An aspartate, side by side with a lysine, stands out among the strands that form this site on a DUF4625 domain-containing protein from Phaeodactylibacter. The binder is a nanobody, numbered sequentially along its chain, as is the target. All structures and binding outcomes here are computed predictions, and none comes from an experiment.

Target sequence: MKKWIWALPMASLFLSSCSSRDAQLDVEAPNIKIMSPAPNSLYPTGTALPVDVVFDENLGLHTYFIWLVSLEDNMPYLVDKQHLHTLNLEVSLDFSLDGMAPGPYELLVEADDHDNNKTKATVPVRIE

Starting nanobody: QVQLQESGGGLVQPGGSLRLSCIASGRTLDIYIIGWFRQVPGKERTFVSGIRWGGNGLYYVNSVKGRFTISRDRAKNTVYLQMNSLKPEDTAVYYCAAIDEVTYTKYWGQGTQVTVSS

The predicted pose of the binder on its target:
Amino acid sequence: MKKWIWALPMASLFLSSCSSRDAQLDVEAPNIKIMSPAPNSLYPTGTALPVDVVFDENLGLHTYFIWLVSLEDNMPYLVDKQHLHTLNLEVSLDFSLDGMAPGPYELLVEADDHDNNKTKATVPVRIE
Amino acid sequence: QVQLQESGGGLVQPGGSLRLSCIASGRTLDIYIIGWFRQVPGKERTFVSGIRWGGNGLYYVNSVKGRFTISRDRAKNTVYLQMNSLKPEDTAVYYCAAIDEVTYTKYWGQGTQVTVSS
Repeated sequence: MKKWIWALPMASLFLSSCSSRDAQLDVEAPNIKIMSPAPNSLYPTGTALPVDVVFDENLGLHTYFIWLVSLEDNMPYLVDKQHLHTLNLEVSLDFSLDGMAPGPYELLVEADDHDNNKTKATVPVRIE
Repeated sequence: QVQLQESGGGLVQPGGSLRLSCIASGRTLDIYIIGWFRQVPGKERTFVSGIRWGGNGLYYVNSVKGRFTISRDRAKNTVYLQMNSLKPEDTAVYYCAAIDEVTYTKYWGQGTQVTVSS
């Protein structure tokens, strides 16, 4: 049921359950832990952003993307993507901030498994 | 195309160490992650570790992190896997692999046997 952009199931949902119950999102979904950067950390333009991400997934990691997204204009900058077909993975790299405008950014990590289950994690960072 | 030749396998006792080497040749290695998969008989090859040739990316599965260290020597076009604190469950044929970061096509070496037993 989570493989497509599903418009909406119907009106009978309106009454009492609409706000609450997508909280059990990741019992069987890929676990993403962003070890670096730390939330709300500050990096000068022209330096490197250390990125360290752990994927812990018993269903098998299929594909992931790591983006750095400008929150001012929503421009995404690709940090890493891979198809590694593994149960789990740690990725460690330095991403160059050369040419990045100062401002608020978000590290966005997306992963899916072999059953098209998707998980996201984010960390706010600031470039100056 | 990239061509890969690995070496350094062998028999070692639990807790021991081995270093695998993989010499890569071809045009423009910068588009590859180069590293290692391993295969136990009757199972598929599984990713172990990789290093981005044209950058700083390091990749480890959790079961080897802290015990295995991947590195490269650009002057020798060689990737190394230092395997410490070896366990019997690390016994496998280890294949050097190059993964094209654009197409995700994998290129393989011939494999080298690592056996960890007392």

That aspartate is the target's D80. In the starting model, the binder's R52 and Y59 reach it from CDR2, while the backbones of the binder's L58 and Y60 pair with the target's S92 and E90. Each mutant carries swaps in the binder and is compared with the current lead, initially this starting design.

Is predicted binding diminished in the Y104→D mutant? No, it is enhanced. In CDR3, the tyrosine lies against the target's K81, Q82 and H83. Aspartate keeps only the H83 contact but adds a hydrogen bond to it, so a polar partner may suit this spot better than a broad ring. This mutant becomes the current lead.

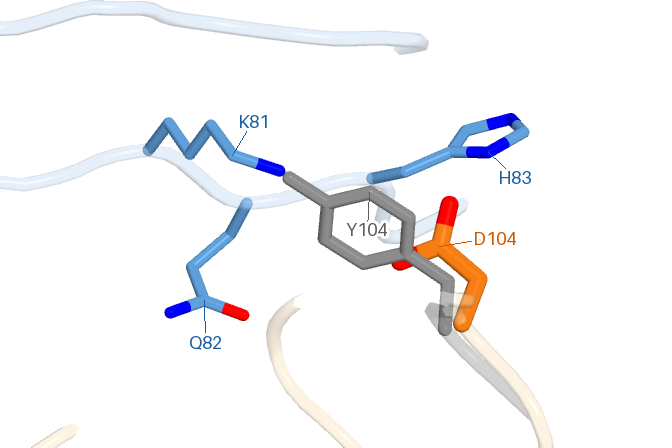
Y104→D beside the target's K81, Q82 and H83, with the old side chain gray, the new one orange and target residues blue. In every panel, a dashed line is a polar contact in that particular model; the discussion ignores those that don't recur across predictions.

What is Y59→V likely to do to binding? Likely diminish it greatly. This CDR2 tyrosine hydrogen-bonds to the target's D80 and rests against Q82, L89 and V91. Valine has neither the reach nor the hydroxyl, which may be why no reliable bound arrangement emerges.

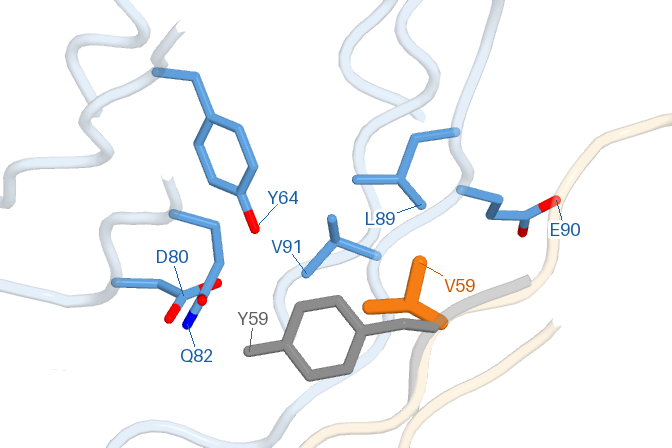
Y59→V overlaid on the earlier pose, near the target's D80, Q82, L89 and V91.

Can I order Y59→R/D104→L without worrying about losing binding? No, predicted binding drops sharply, and the model cannot place the nanobody with confidence. Arginine could in principle pair with the target's D80, but it lacks tyrosine's ring. Leucine also removes the side chain that hydrogen-bonds to the target's H83, so the blame cannot be divided.

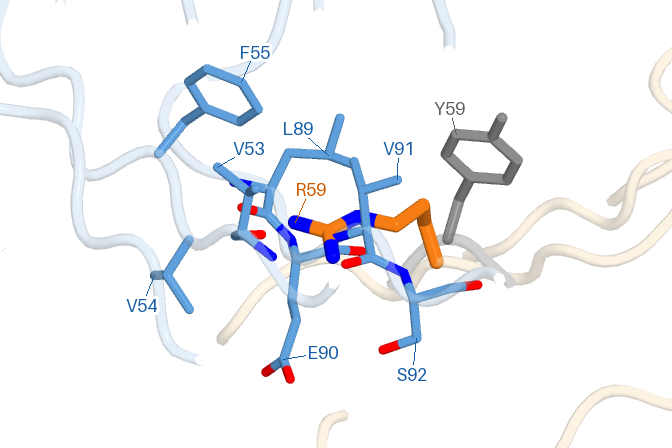
Y59→R overlaid on the earlier pose, near the target's F55, L89 and V91.

Is modelled binding diminished in Y59→D/D104→H? Yes, severely, with no trustworthy pose. Aspartate at 59 would bring a negative charge toward the target's D80 and give up the ring's packing. That is a plausible cause, though histidine's effect at 104 is not isolated.

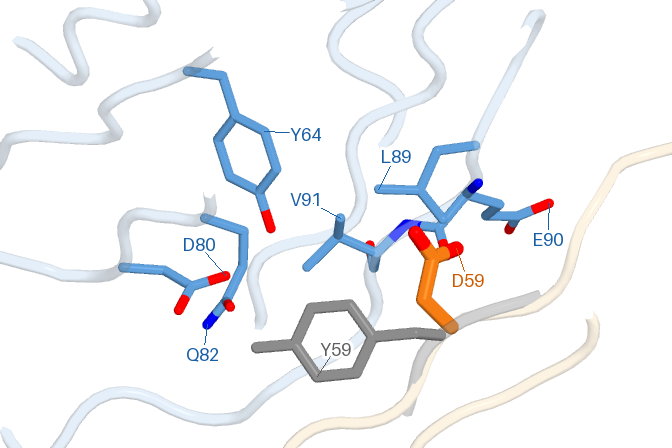
Y59→D overlaid on the earlier pose, near the target's D80, Q82 and V91.

What is I33→V likely to do to binding? Likely nothing. Isoleucine in CDR1 leans on the target's Q82, and the shorter valine only grazes it. That hydrophobic contact seems to contribute little, and the current lead keeps I33.

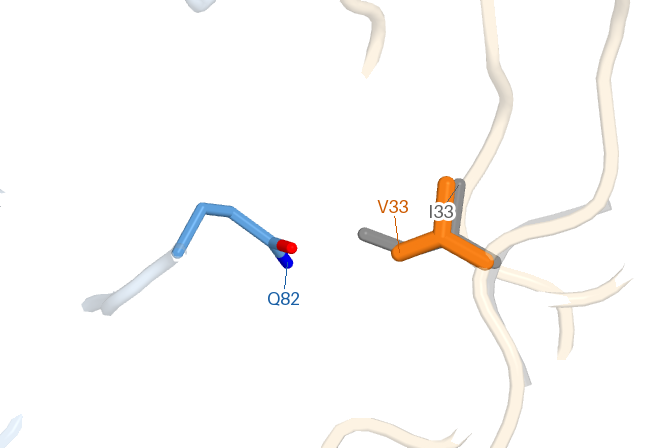
I33→V beside the target's Q82.

Can I order I33→R/K106→E and expect to keep binding? Yes, binding is predicted to improve. Arginine still lies against the target's Q82, and it adds a salt bridge to D80 and a hydrogen bond to the K81 backbone. Position 106, in CDR3, makes no lasting contact with either side chain.

Elsewhere, the binder's framework F37 settles against the target's L84, while Y59 leaves L89. The binder's E101 loses its hydrogen bond to Q82, but also its unfavorable closeness to D80. Arginine is the more obvious explanation for the gain, although the swaps are not tested apart. Both enter the current lead.

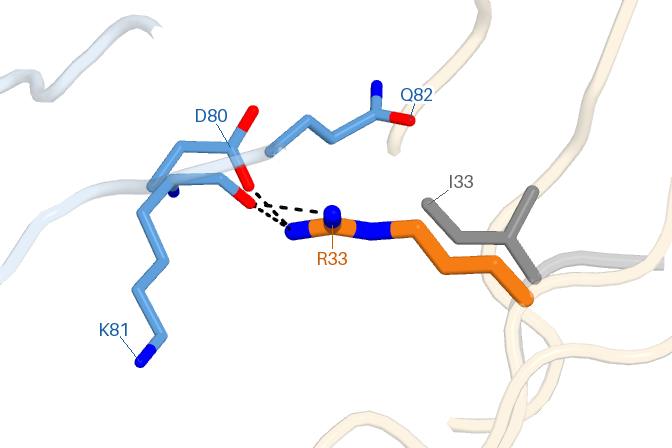
I33→R beside the target's D80, K81 and Q82.

Is predicted binding diminished in V102→I/T103→S? No, it is essentially unchanged. Neither CDR3 position holds a steady contact with the target before or after these conservative swaps, and neither swap is kept.

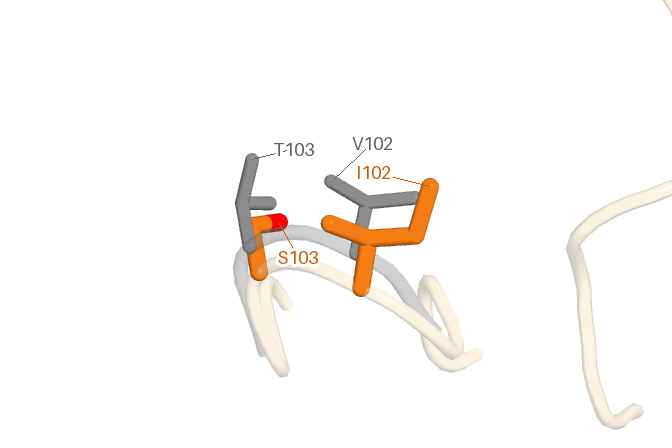
V102→I/T103→S, with no target residue near enough to draw.

What is R33→L/R52→S likely to do to binding? Likely weaken it a great deal. Both arginines form salt bridges with the target's D80, and neither replacement can. The nanobody shifts: L33 meets the target's I5, S52 has no steady partner, and F37 leaves the target's L84. The paired positive charges appear to help hold the pose.

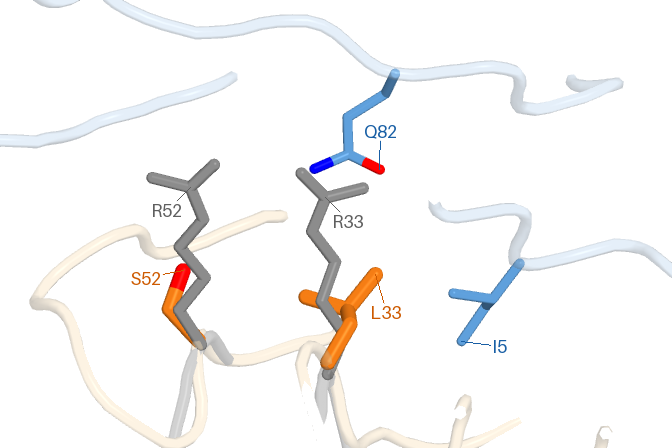
R33→L/R52→S near the target's I5 and Q82, with the old binder overlaid on the new pose.

Can I order V102→I alone without fear of losing binding? Yes, predicted binding holds steady. Like valine, the slightly larger isoleucine finds no lasting partner on the target here, and the current lead stays as it is.

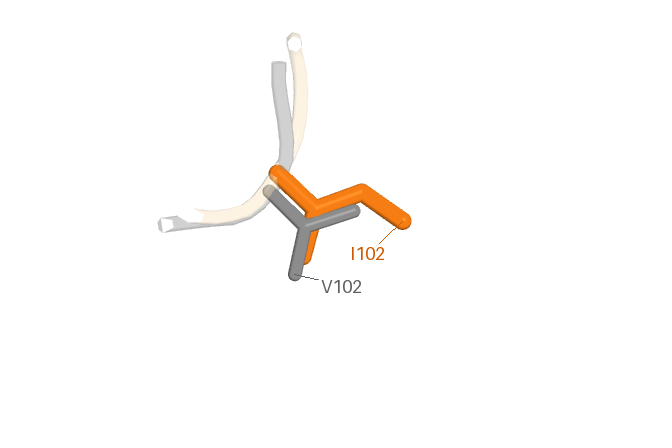
V102→I, with no target residue close enough to show.

Is computed binding diminished in L58→V/Y59→D? Yes, drastically, and no dependable pose remains. L58 in CDR2 pairs with the target's S92 through its backbone, which valine could in principle also do. Losing Y59's hold on the target's D80, Q82 and V91 is the likelier cause, given the earlier results at that position.

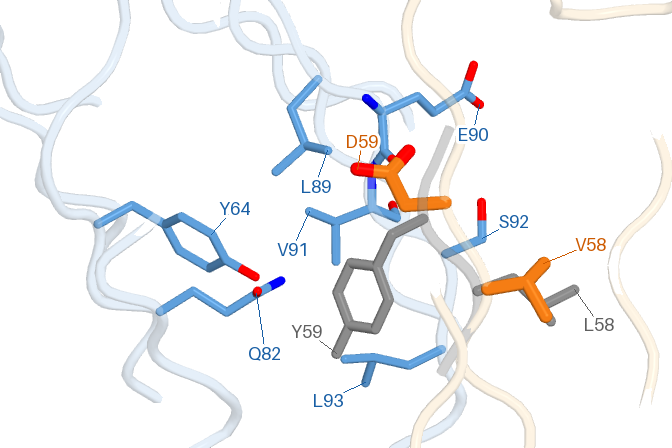
L58→V/Y59→D overlaid on the earlier pose, near the target's Q82, V91 and S92.

What is G57→N/Y59→K likely to do to binding? Likely cut it sharply, as the model settles on no convincing complex. G57 in CDR2 only brushes the target's S92 and L93, and asparagine's effect there is unknown. Lysine offers D80 an opposite charge but has no ring, so charge alone may be a poor substitute for tyrosine's shape.

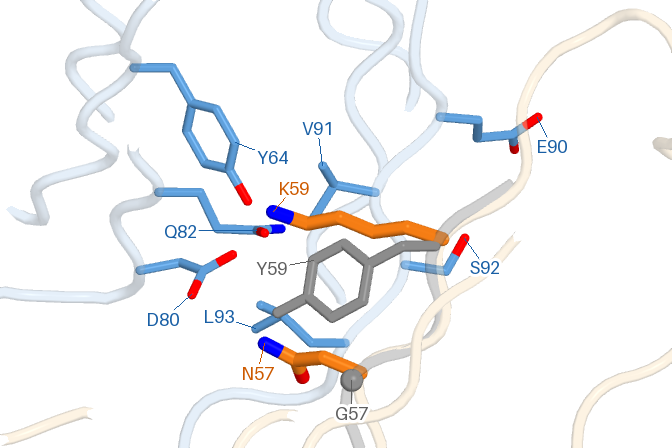
G57→N/Y59→K overlaid on the earlier pose, near the target's D80, V91, S92 and L93.

Can I order R33→Y/R52→S without worrying about binding? No, a steep drop is predicted. In a shifted pose, Y33 hydrogen-bonds to the target's D80 and Q82 and lies against K2, W4 and Q82, while S52 makes no steady contact. The binder's Y59 regains the target's L89, but F37 loses L84. These neutral contacts apparently cannot replace the salt bridges to D80.

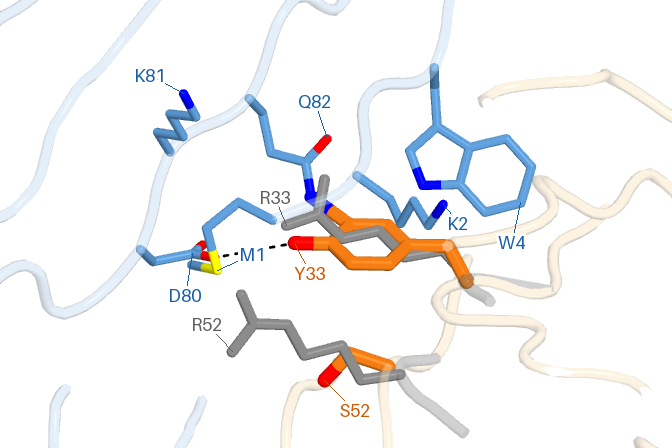
R33→Y/R52→S near the target's K2, W4, D80 and Q82, with the old binder overlaid on the new pose.

Is predicted binding diminished in R33→E/D104→Y? Yes, it is. Glutamate cannot form arginine's salt bridge with the target's D80 and hardly reaches Q82. The pose moves, and F37 again parts from the target's L84. Position 104 has no steady contact on either side of this swap. Charge reversal near D80 is a likely cause, but the return to tyrosine also undoes an earlier gain.

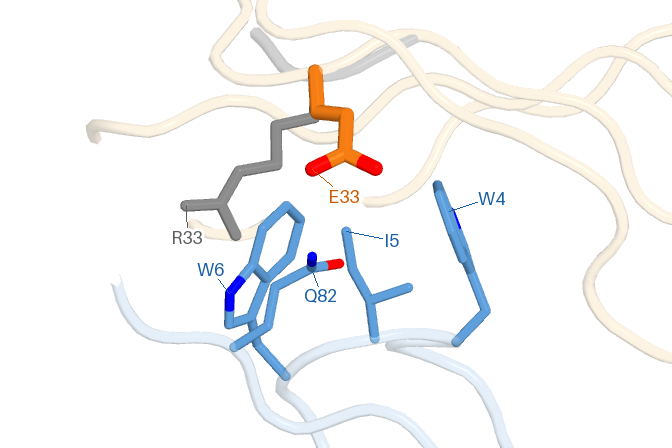
R33→E near the target's W4, I5, W6 and Q82, with the old binder overlaid on the new pose.

What is E101→R/V102→I likely to do to binding? Likely enhance it. In CDR3, R101 only skims the target's K81, as glutamate does, but I102 now makes a backbone hydrogen bond to K81, and the binder's D104 forms a salt bridge with it. In CDR2, R52 gains a hydrogen bond to the target's V79 backbone, and N56's bond to the target's D94 becomes backbone-to-backbone.

Since V102→I alone changes little, the gain seems to need R101, by itself or together with I102. Its own contact does not explain this; perhaps the charge change helps the loop settle. Both swaps join the current lead.

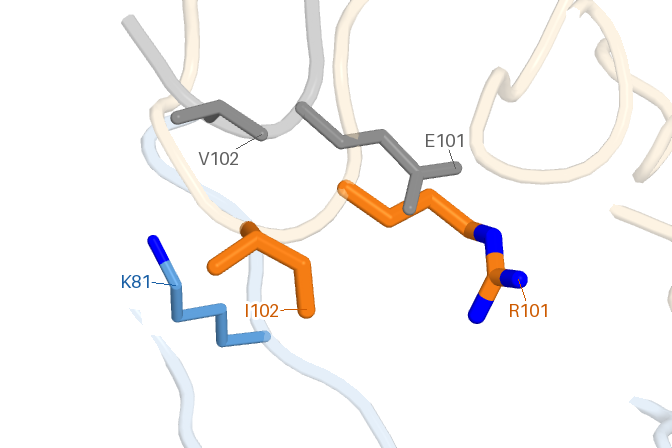
E101→R/V102→I beside the target's K81.

Can I order I102→L/D104→E without risking binding? Yes, modelled binding stays about level. Leucine keeps the backbone hydrogen bond to the target's K81. The longer glutamate trades the K81 salt bridge for packing against the target's H83 and a hydrogen bond to its backbone. The exchange looks even, and neither swap is kept.

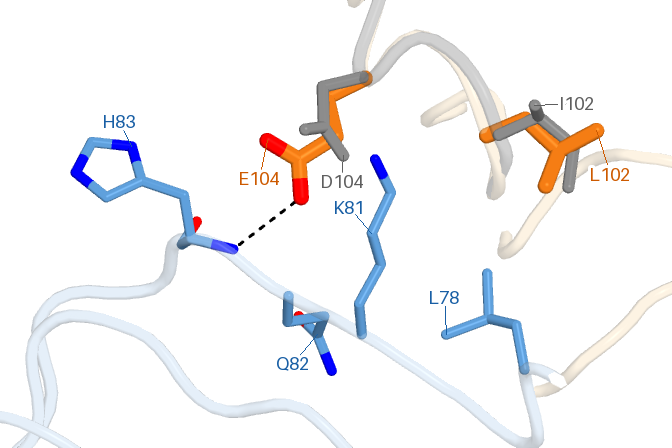
I102→L/D104→E beside the target's L78, K81, Q82 and H83.

The best design overall carries I33→R/E101→R/V102→I/Y104→D/K106→E. It is predicted to bind far better than the starting nanobody, with a confidently modelled interface.

Final nanobody: QVQLQESGGGLVQPGGSLRLSCIASGRTLDIYRIGWFRQVPGKERTFVSGIRWGGNGLYYVNSVKGRFTISRDRAKNTVYLQMNSLKPEDTAVYYCAAIDRITDTEYWGQGTQVTVSS

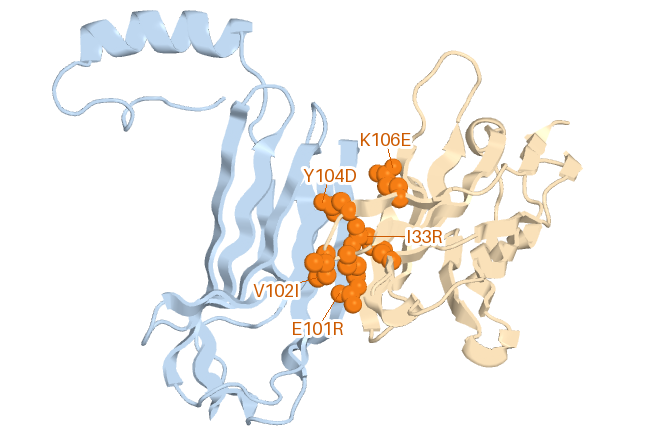
The final complex, with the target pale blue, the binder pale orange and side chains that differ from the start as orange spheres.

The predictions favor a binder that surrounds the target's D80, with arginines at 33 and 52 for salt bridges and tyrosine at 59 for a hydrogen bond and packing against V91. In CDR3, they favor an acidic side chain at 104, near the target's K81 and H83, and arginine at 101 together with isoleucine or leucine at 102, whose backbone meets K81.

The favored model also pairs the backbones of the binder's N56, L58 and Y60 with the target's D94, S92 and E90. In the framework, F37 and F47 cover the target's L84, F47 also meets L89, N62 contacts N88, and K65 forms a salt bridge with E90, though these framework residues are never varied. The predictions argue against replacing Y59, removing both arginines beside D80 and, less firmly, placing a negative charge at 33.